The surface that the binder covers on this target, a GFA family protein from Gammaproteobacteria, centres on a short hydrophobic helical turn, bordered by strands and loops bearing aromatic side chains, several acidic residues and a lysine. The structures and binding outcomes described here are all computational estimates, and none has been measured.

Target sequence: MKGKCLCQRVTIEVADNSNFDACHCNKCRRWGSGPFLSIDCGSDVTINGNEHISRYQSSKFAERGFCSYCGTHLFYYFIAAEEYFLSLGIIEADIDFNFNCQIFFDKKPDYYQFADSTQVLTEQEVYESFDLVDNIHNIDDL

Starting minibinder, 81 residues: GFSPRFLDILERIEERKAAMDPDDLDALRQVIMLYISFIYAYFGPEEVPELPNYDELEEKSKEELQSILERLLERLERLMA

In silico complex, binder last:
């Protein structure tokens, strides 16, 4: 499947994956004014127009990528694993997407709810599921 | 013991280090950032309190970058012992 920014200067090609998650963490909500809906695309990612991507290092372990011209938010990137979590909103695919999980659910504000019934994970449960250290000082990132 | 995901990520980082051209400073900075990210994610910020981000690495000499990498490898060895 293929993703594009609004101005189409950036295109990203990845293997098909119908499962997306919503992240409710503080940084995701500050970045995009809502939860970040994303697909885990792993490391096998082909980027065209990489010179048009700005990467902001939001923590020692993560970057957020966006188009430098149109500002479209493209991905969250886990540096150590070289793994991309693509914004669902940039993906152009004729597939039935599945709302799989809501993560950082204990950080979700009360002013919105998804109608869907999904699995939810607290911040602590996310770290346990990825075998990450339980270190509260660094938990406000996806 | 360490989880399968932990060992897999570490193995991939070590393969990147082993394959890099030692005179390619961009590759050296990237490998440093992989190790910083790994230690931070799996051992916490207190284990990497004084290490630079990518922008700070841009200003460093080859010798400084090699010294940083050596310190990271020594730290990781102690953390895994």
């Amino acid at each position: 499947m293929k993703g594009k920014c609004l101005c189409q200067r950036v295109t990203i090609e990845v293997a098909d994956n119908s499962n997306f998650d919503a992240c409710h963490c503080n940084k995701c909500r500050r970045w995009g004014s809502g939860p970040f809906l994303s697909i885990d695309c792993g490391s096998d990612v082909t980027i065209n127009g990489n010179e048009h991507i700005s990467r902001y290092q939001s923590s020692k372990f993560a970057e957020r990528g966006f188009c430098s011209y149109c500002g479209t938010h493209l991905f969250y990137y886990f540096i150590a694993a070289e793994e991309y979590f693509l914004s669902l909103g940039i993906i152009e695919a004729d597939i039935d997407f599945n709302f799989n999980c809501q993560i950082f659910f204990d950080k979700k504000p009360d002013y919105y709810q998804f109608a869907d019934s999904t699995q939810v994970l607290t911040e602590q449960e996310v770290y346990e599921s990825f075998d990450l250290v339980d270190n509260i000082h660094n938990i406000d990132d996806l | 013991g360490f989880s399968p995901r932990f060992l897999d990520i570490l193995e991939r980082i070590e393969e990147r280090k082993a394959a890099m051209d030692p005179d390619d400073l961009d590759a050296l900075r990237q490998v440093i950032m992989l190790y910083i990210s790994f230690i931070y994610a799996y051992f916490g910020p207190e284990e990497v309190p004084e290490l630079p981000n990518y922008d700070e690495l841009e200003e460093k000499s080859k010798e400084e970058l090699q010294s940083i990498l050596e310190r990271l490898l020594e730290r990781l060895e102690r953390l895994m012992a």

The binder's first helix lays Ile9 against target Ala80 and Ala81, while its arginines pair with target Glu82 and Glu83. Its second helix covers target Lys60, Phe61 and Phe78 to Ala80, and reaches the loop at Asp131 and Leu132. Each round makes its replacements in the working design, the best binder up to that point.

## Round 1: Ile9Met

The modelled interface after Ile9Met is plausibly far less stable. Ile9, in the first helix, rests against target Ala80 and Ala81, whereas the methionine variant cannot be placed reliably on the target. A compact, branched side chain may fit these small alanines better than a long, flexible one. Ile9 stays.

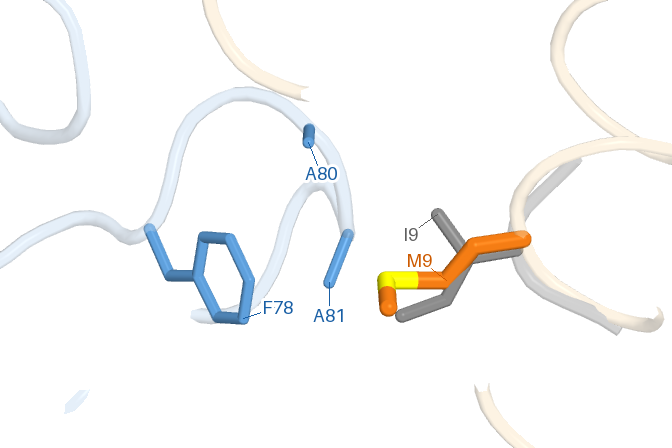
Ile9Met beside target Phe78, Ala80 and Ala81, with the old side chain in gray, the new one in orange and target residues in blue. Here and below, any dashes link polar atoms that lie close in one sampled model; only those that persist from model to model count as bonds in the text.

## Round 2: Ala41Gly

The main point about Ala41Gly is that it strengthens the predicted interaction. In the second helix, Ala41 leans on target Phe78, while glycine only grazes target Phe61, Leu132 and Ile136. However, binder Ile9 now reaches Phe78, and binder Ser37 gains a hydrogen bond to the Phe61 backbone. Removing the methyl group probably lets the helix settle closer. Gly41 enters the working design.

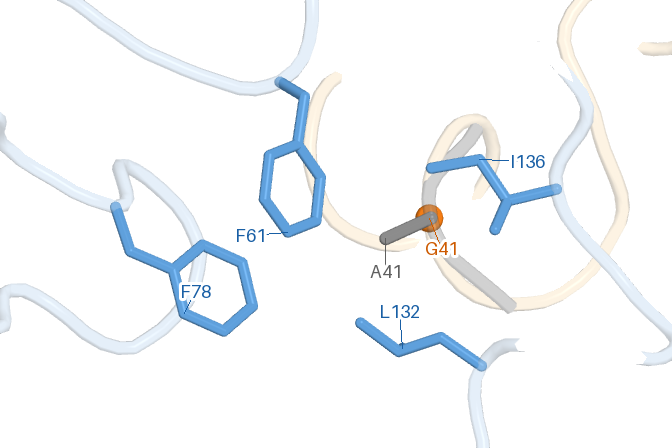
Ala41Gly among target Phe61, Phe78, Leu132 and Ile136.

## Round 3: Phe38Ile and Tyr40Phe

With Phe38Ile and Tyr40Phe together, the binder is predicted to underperform the working design. Ile38 retains little of the phenylalanine's contact with target Ala80. Phe40 still covers target Lys60 and Phe61, but touches Ile136 in place of Asn138. Binder Arg12 also loses its salt bridge to target Glu83, and binder Ser37 its packing against Phe61. The two second-helix replacements cannot be judged separately, and neither is kept.

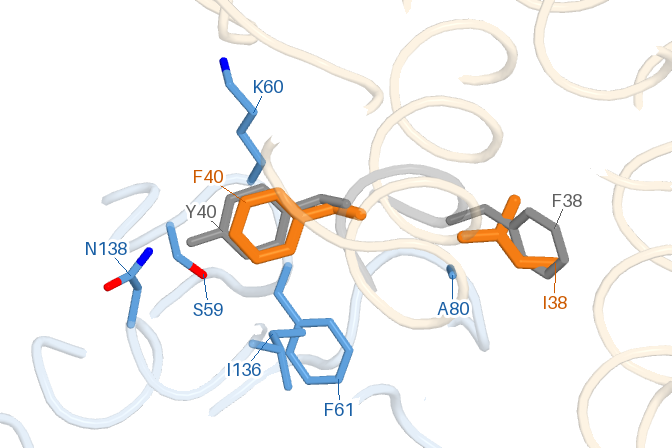
Phe38Ile and Tyr40Phe with target Lys60, Phe61, Ala80, Ile136 and Asn138.

## Round 4: Tyr40Glu

The Tyr40Glu variant, modelled in complex with the target, is seemingly a much weaker binder. Glutamate stays against target Lys60 and Phe61 and even hydrogen bonds to their backbone, but contact with target Asn138 disappears, as does that between binder Ile9 and target Phe78. The new bonds apparently cannot repay the cost of exchanging a broad aromatic ring for a charge that prefers water. Tyr40 is retained.

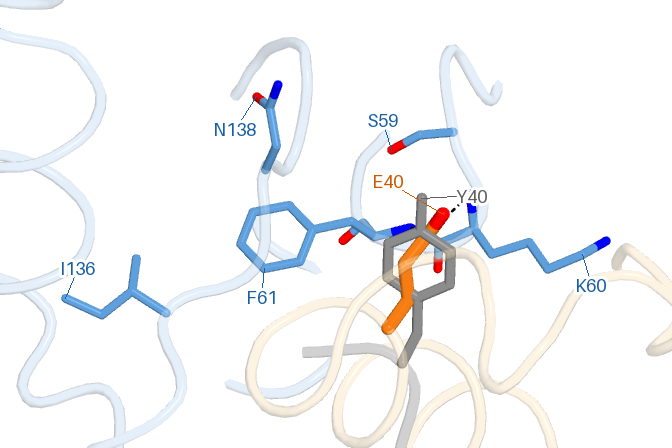
Tyr40Glu next to target Lys60, Phe61 and Asn138.

## Round 5: Ser37Ile

The Ser37Ile replacement sharply reduces predicted affinity. From the middle of the second helix, Ser37 nestles against target Phe61, Ile79 and Ala80 and hydrogen bonds to the backbone of Phe61 and Ala80. With isoleucine, no dependable binding arrangement emerges. Both the missing hydroxyl and the added bulk could be responsible, and the serine remains.

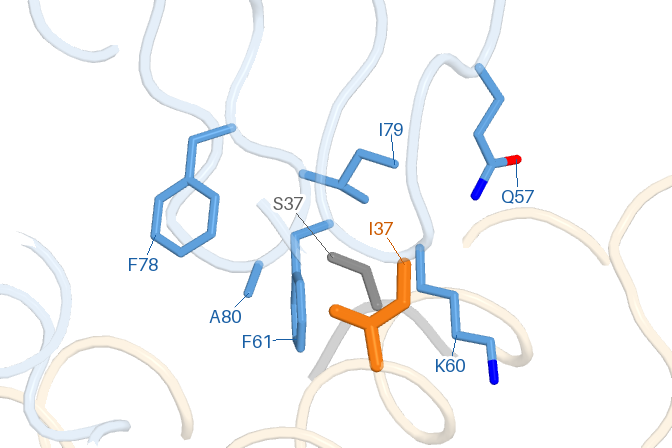
Ser37Ile amid target Phe61, Phe78, Ile79 and Ala80.

## Round 6: Phe38Asp

After Phe38Asp, the computed interface is plausibly much less stable. Phe38 lies against target Ala80, and the aspartate variant yields no trustworthy complex from which to read contacts. A likely explanation is that a carboxylate sheds water at a high cost beside this nonpolar patch. The replacement is discarded.

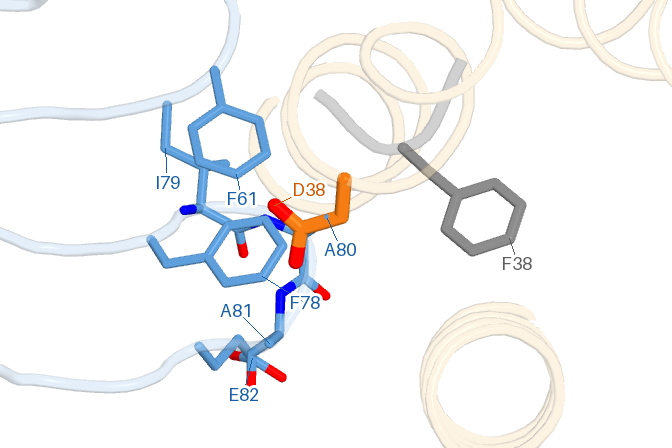
Phe38Asp, laid onto the earlier design's pose, near target Phe61, Phe78, Ala80 and Glu82.

## Round 7: Glu46Arg

What matters about Glu46Arg is that it leaves the predicted interaction essentially alone. The position lies in the loop after the second helix, where neither side chain keeps a lasting contact with the target. This probably explains why even a charge reversal is tolerated. The working design keeps Glu46.

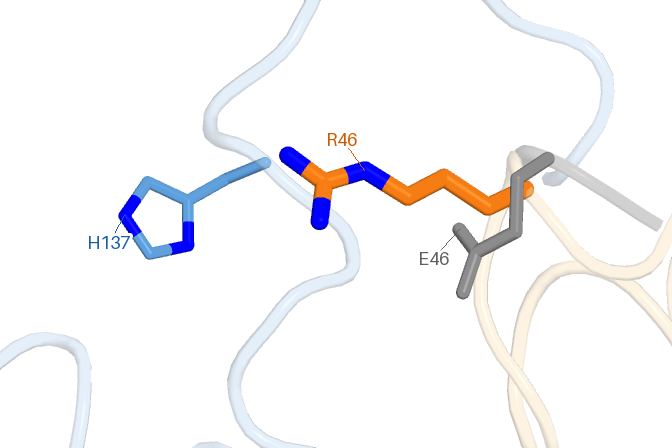
Glu46Arg shown with target His137.

## Round 8: Gly41Gln

Carrying Gly41Gln, the binder is expected to fall far short of the working design. Glycine lightly brushes target Phe61, Leu132 and Ile136, whereas the glutamine variant finds no well-defined position on the target. Since even alanine fares worse than glycine here, there is probably too little room for a long side chain. Gly41 stays.

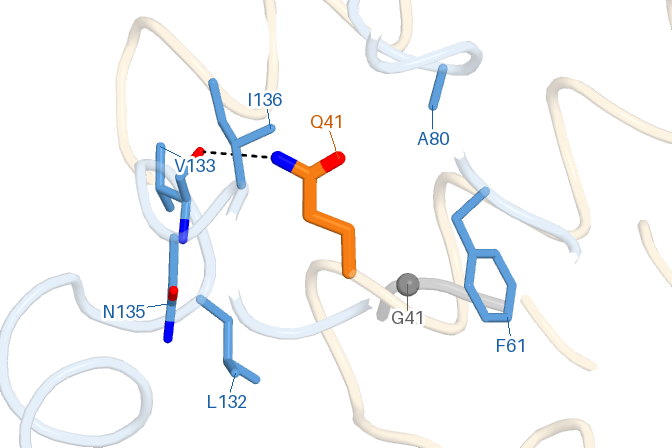
Gly41Gln among target Phe61, Leu132, Val133 and Ile136.

## Round 9: Leu34Gln

Modelled on the target, the Leu34Gln variant appears to be a stronger binder. Glutamine preserves the packing of this second-helix position against target Ile79, Ala80 and Glu82, and adds hydrogen bonds to Glu82 and the Ala80 backbone. Binder Ile13 also comes to rest on Ala80. The amide seems to satisfy polar groups that leucine can only cover. Gln34 is carried forward.

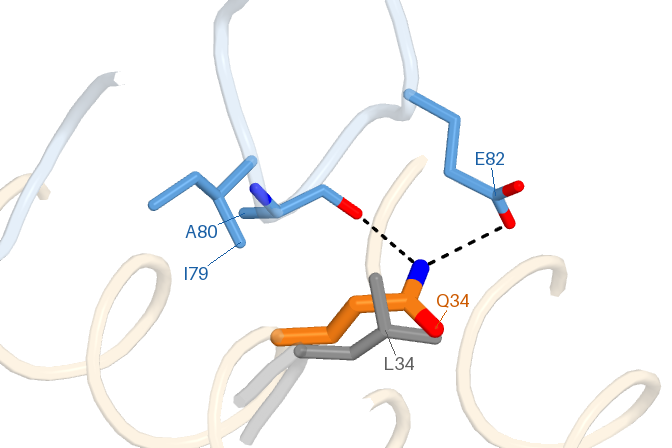
Leu34Gln beside target Ile79, Ala80 and Glu82.

## Round 10: Tyr42Ile

Tyr42Ile greatly lowers the computed affinity. Near the end of the second helix, Tyr42 lies across target Asp131 and Leu132; isoleucine gives up both and makes only a main-chain hydrogen bond with target Val133. The working design's own main-chain bond from Gly41 to Val133 is lost, along with the contact of binder Phe38 with target Ala80. The ring's reach may be needed to hold this target loop, and Tyr42 is kept.

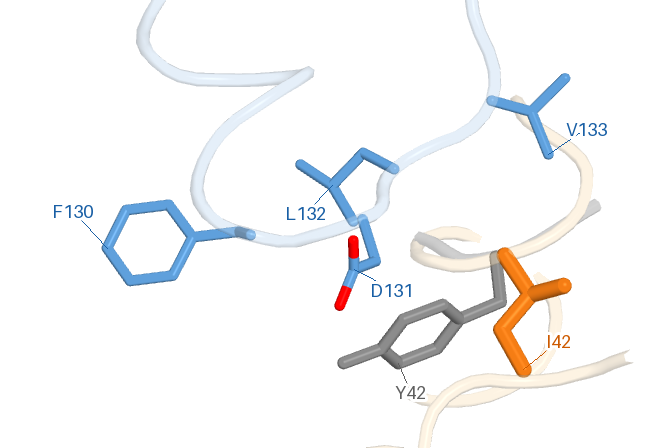
Tyr42Ile with target Phe130, Asp131, Leu132 and Val133.

## Round 11: Phe38Leu and Leu51Met

The predicted interface after Phe38Leu and Leu51Met is plausibly more stable. Leu38 has only a glancing contact with target Ala80, where phenylalanine packs, and Met51, in the loop, keeps leucine's main-chain hydrogen bond to target Lys60. Elsewhere, binder Met33 gains contact with target Ile79, while binder Ser3 loses its hydrogen bond to target Asp131. These shifts do not clearly explain the gain, and neither replacement can be credited alone. Both join the working design.

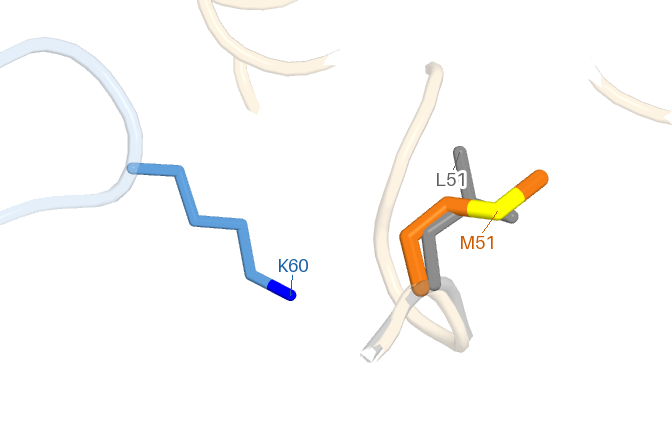
Leu51Met next to target Lys60.

## Round 12: Gly41Val

The upshot of Gly41Val is a weaker predicted interaction. Valine presses against target Phe61, Phe78 and Leu132, but glycine's main-chain bond to target Val133 is gone. Binder Ser37 also loses its bond to the Phe61 backbone, and binder Tyr42 its contact with target Asp131. The side chain seems to act as a wedge, gaining contacts at its neighbours' expense. Glycine is retained.

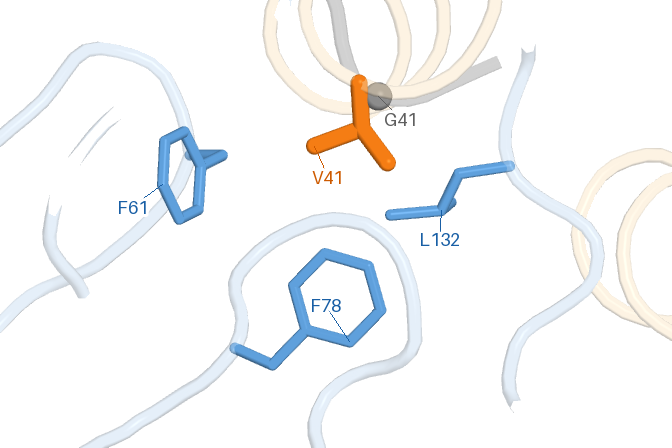
Gly41Val among target Phe61, Phe78 and Leu132.

## Round 13: Arg16Thr

With Arg16Thr, the binder is computed to perform much like the working design. Arg16, on the first helix, forms a salt bridge with target Glu82, and the shorter threonine makes no persistent contact. The bridge presumably contributes little, as is common for ion pairs open to water. Arg16 remains.

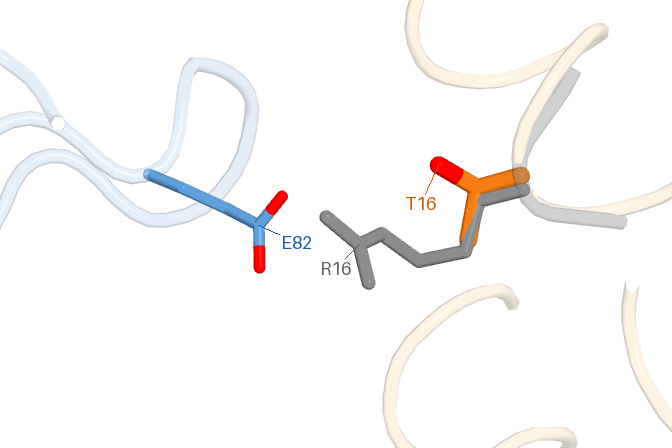
Arg16Thr shown with target Glu82.

## Round 14: Pro49Ala

In the modelled complex, the Pro49Ala variant seemingly binds more strongly. Pro49 scarcely meets target Lys60, whereas Ala49 hydrogen bonds to it through the binder's main chain. Freed from the proline ring, the loop may be better able to turn a carbonyl toward the lysine. Ala49 is adopted.

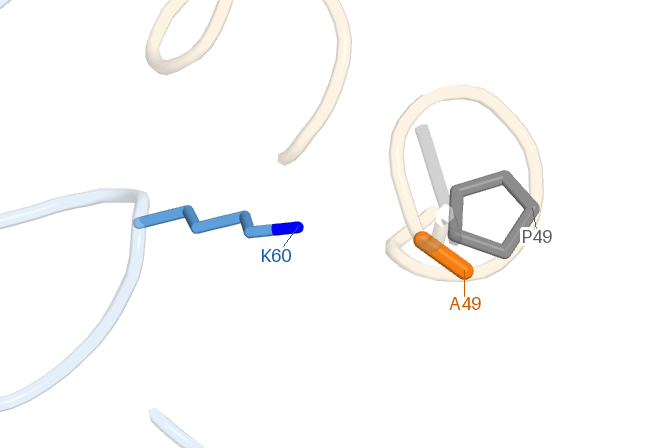
Pro49Ala beside target Lys60.

## Round 15: Phe43Leu

Phe43Leu is roughly neutral with respect to predicted affinity. At this position late in the second helix, either side chain merely skims target Val133, so the ring appears dispensable. Binder Gln34 loses its bond to target Ala80 and its packing against target Glu82, perhaps offset as binder Arg16 settles on Glu82 and binder Tyr40 bonds to the backbone of target Asp141. Phe43 stays.

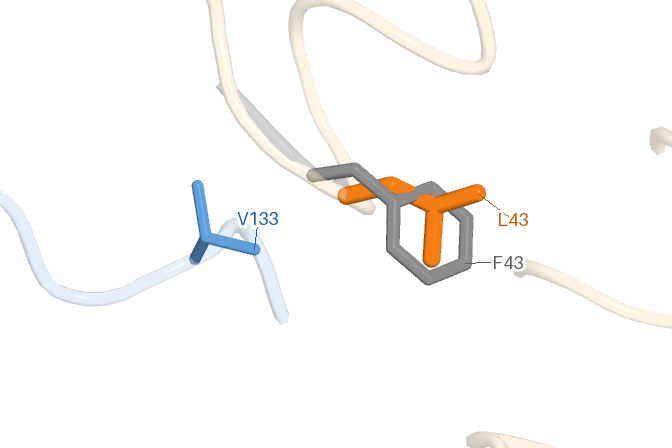
Phe43Leu near target Val133.

## Round 16: Ala49Asn

The modelled interface after Ala49Asn is plausibly as stable as before. Asparagine makes the same main-chain hydrogen bond to target Lys60 as alanine, which suggests that backbone freedom matters more here than the side chain's polarity. The working design keeps Ala49.

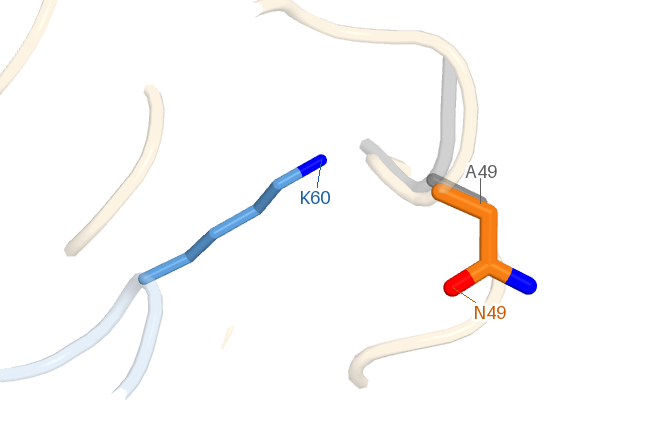
Ala49Asn with target Lys60.

## The resulting design

The best design overall is the one from round 14, which carries Leu34Gln, Phe38Leu, Ala41Gly, Pro49Ala and Leu51Met. It is predicted to bind far better than the starting design, and its interface is modelled with confidence.

Final sequence: GFSPRFLDILERIEERKAAMDPDDLDALRQVIMQYISLIYGYFGPEEVAEMPNYDELEEKSKEELQSILERLLERLERLMA

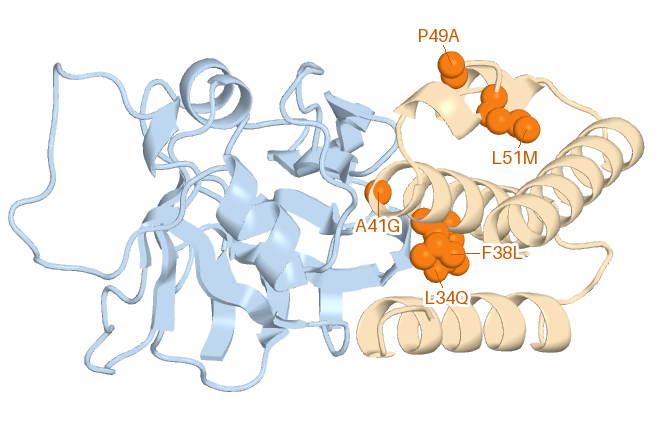
The whole final complex, with the target in pale blue, the binder in pale orange and the side chains that differ from the start as orange spheres.

The predictions favor a second helix that lies close against target Phe61, Ile79 and Ala80. This calls for small residues at its centre: serine at binder position 37, bonding to the target's backbone, and glycine at 41, leaving room for a main-chain bond to target Val133. Glutamine is preferred to leucine at 34, where it both packs and hydrogen bonds. Tyrosines are favored on either side of the glycine, with Tyr40 over target Lys60 and Phe61 and Tyr42 over target Asp131 and Leu132.

Around target Ala80, the predictions favor isoleucine at binder position 9 and a nonpolar residue at 38, although leucine's advantage there is seen only together with Met51. The binder's loop engages target Lys60 through the main chain of residues 48, 49 and 51, with alanine or asparagine suiting 49 better than proline. Positions 16, 43 and 46 each tolerate the one alternative tried. The changes to avoid, on these predictions, are added bulk at 37 or 41, acidic side chains at 38 or 40, methionine at 9 and isoleucine in place of Tyr42.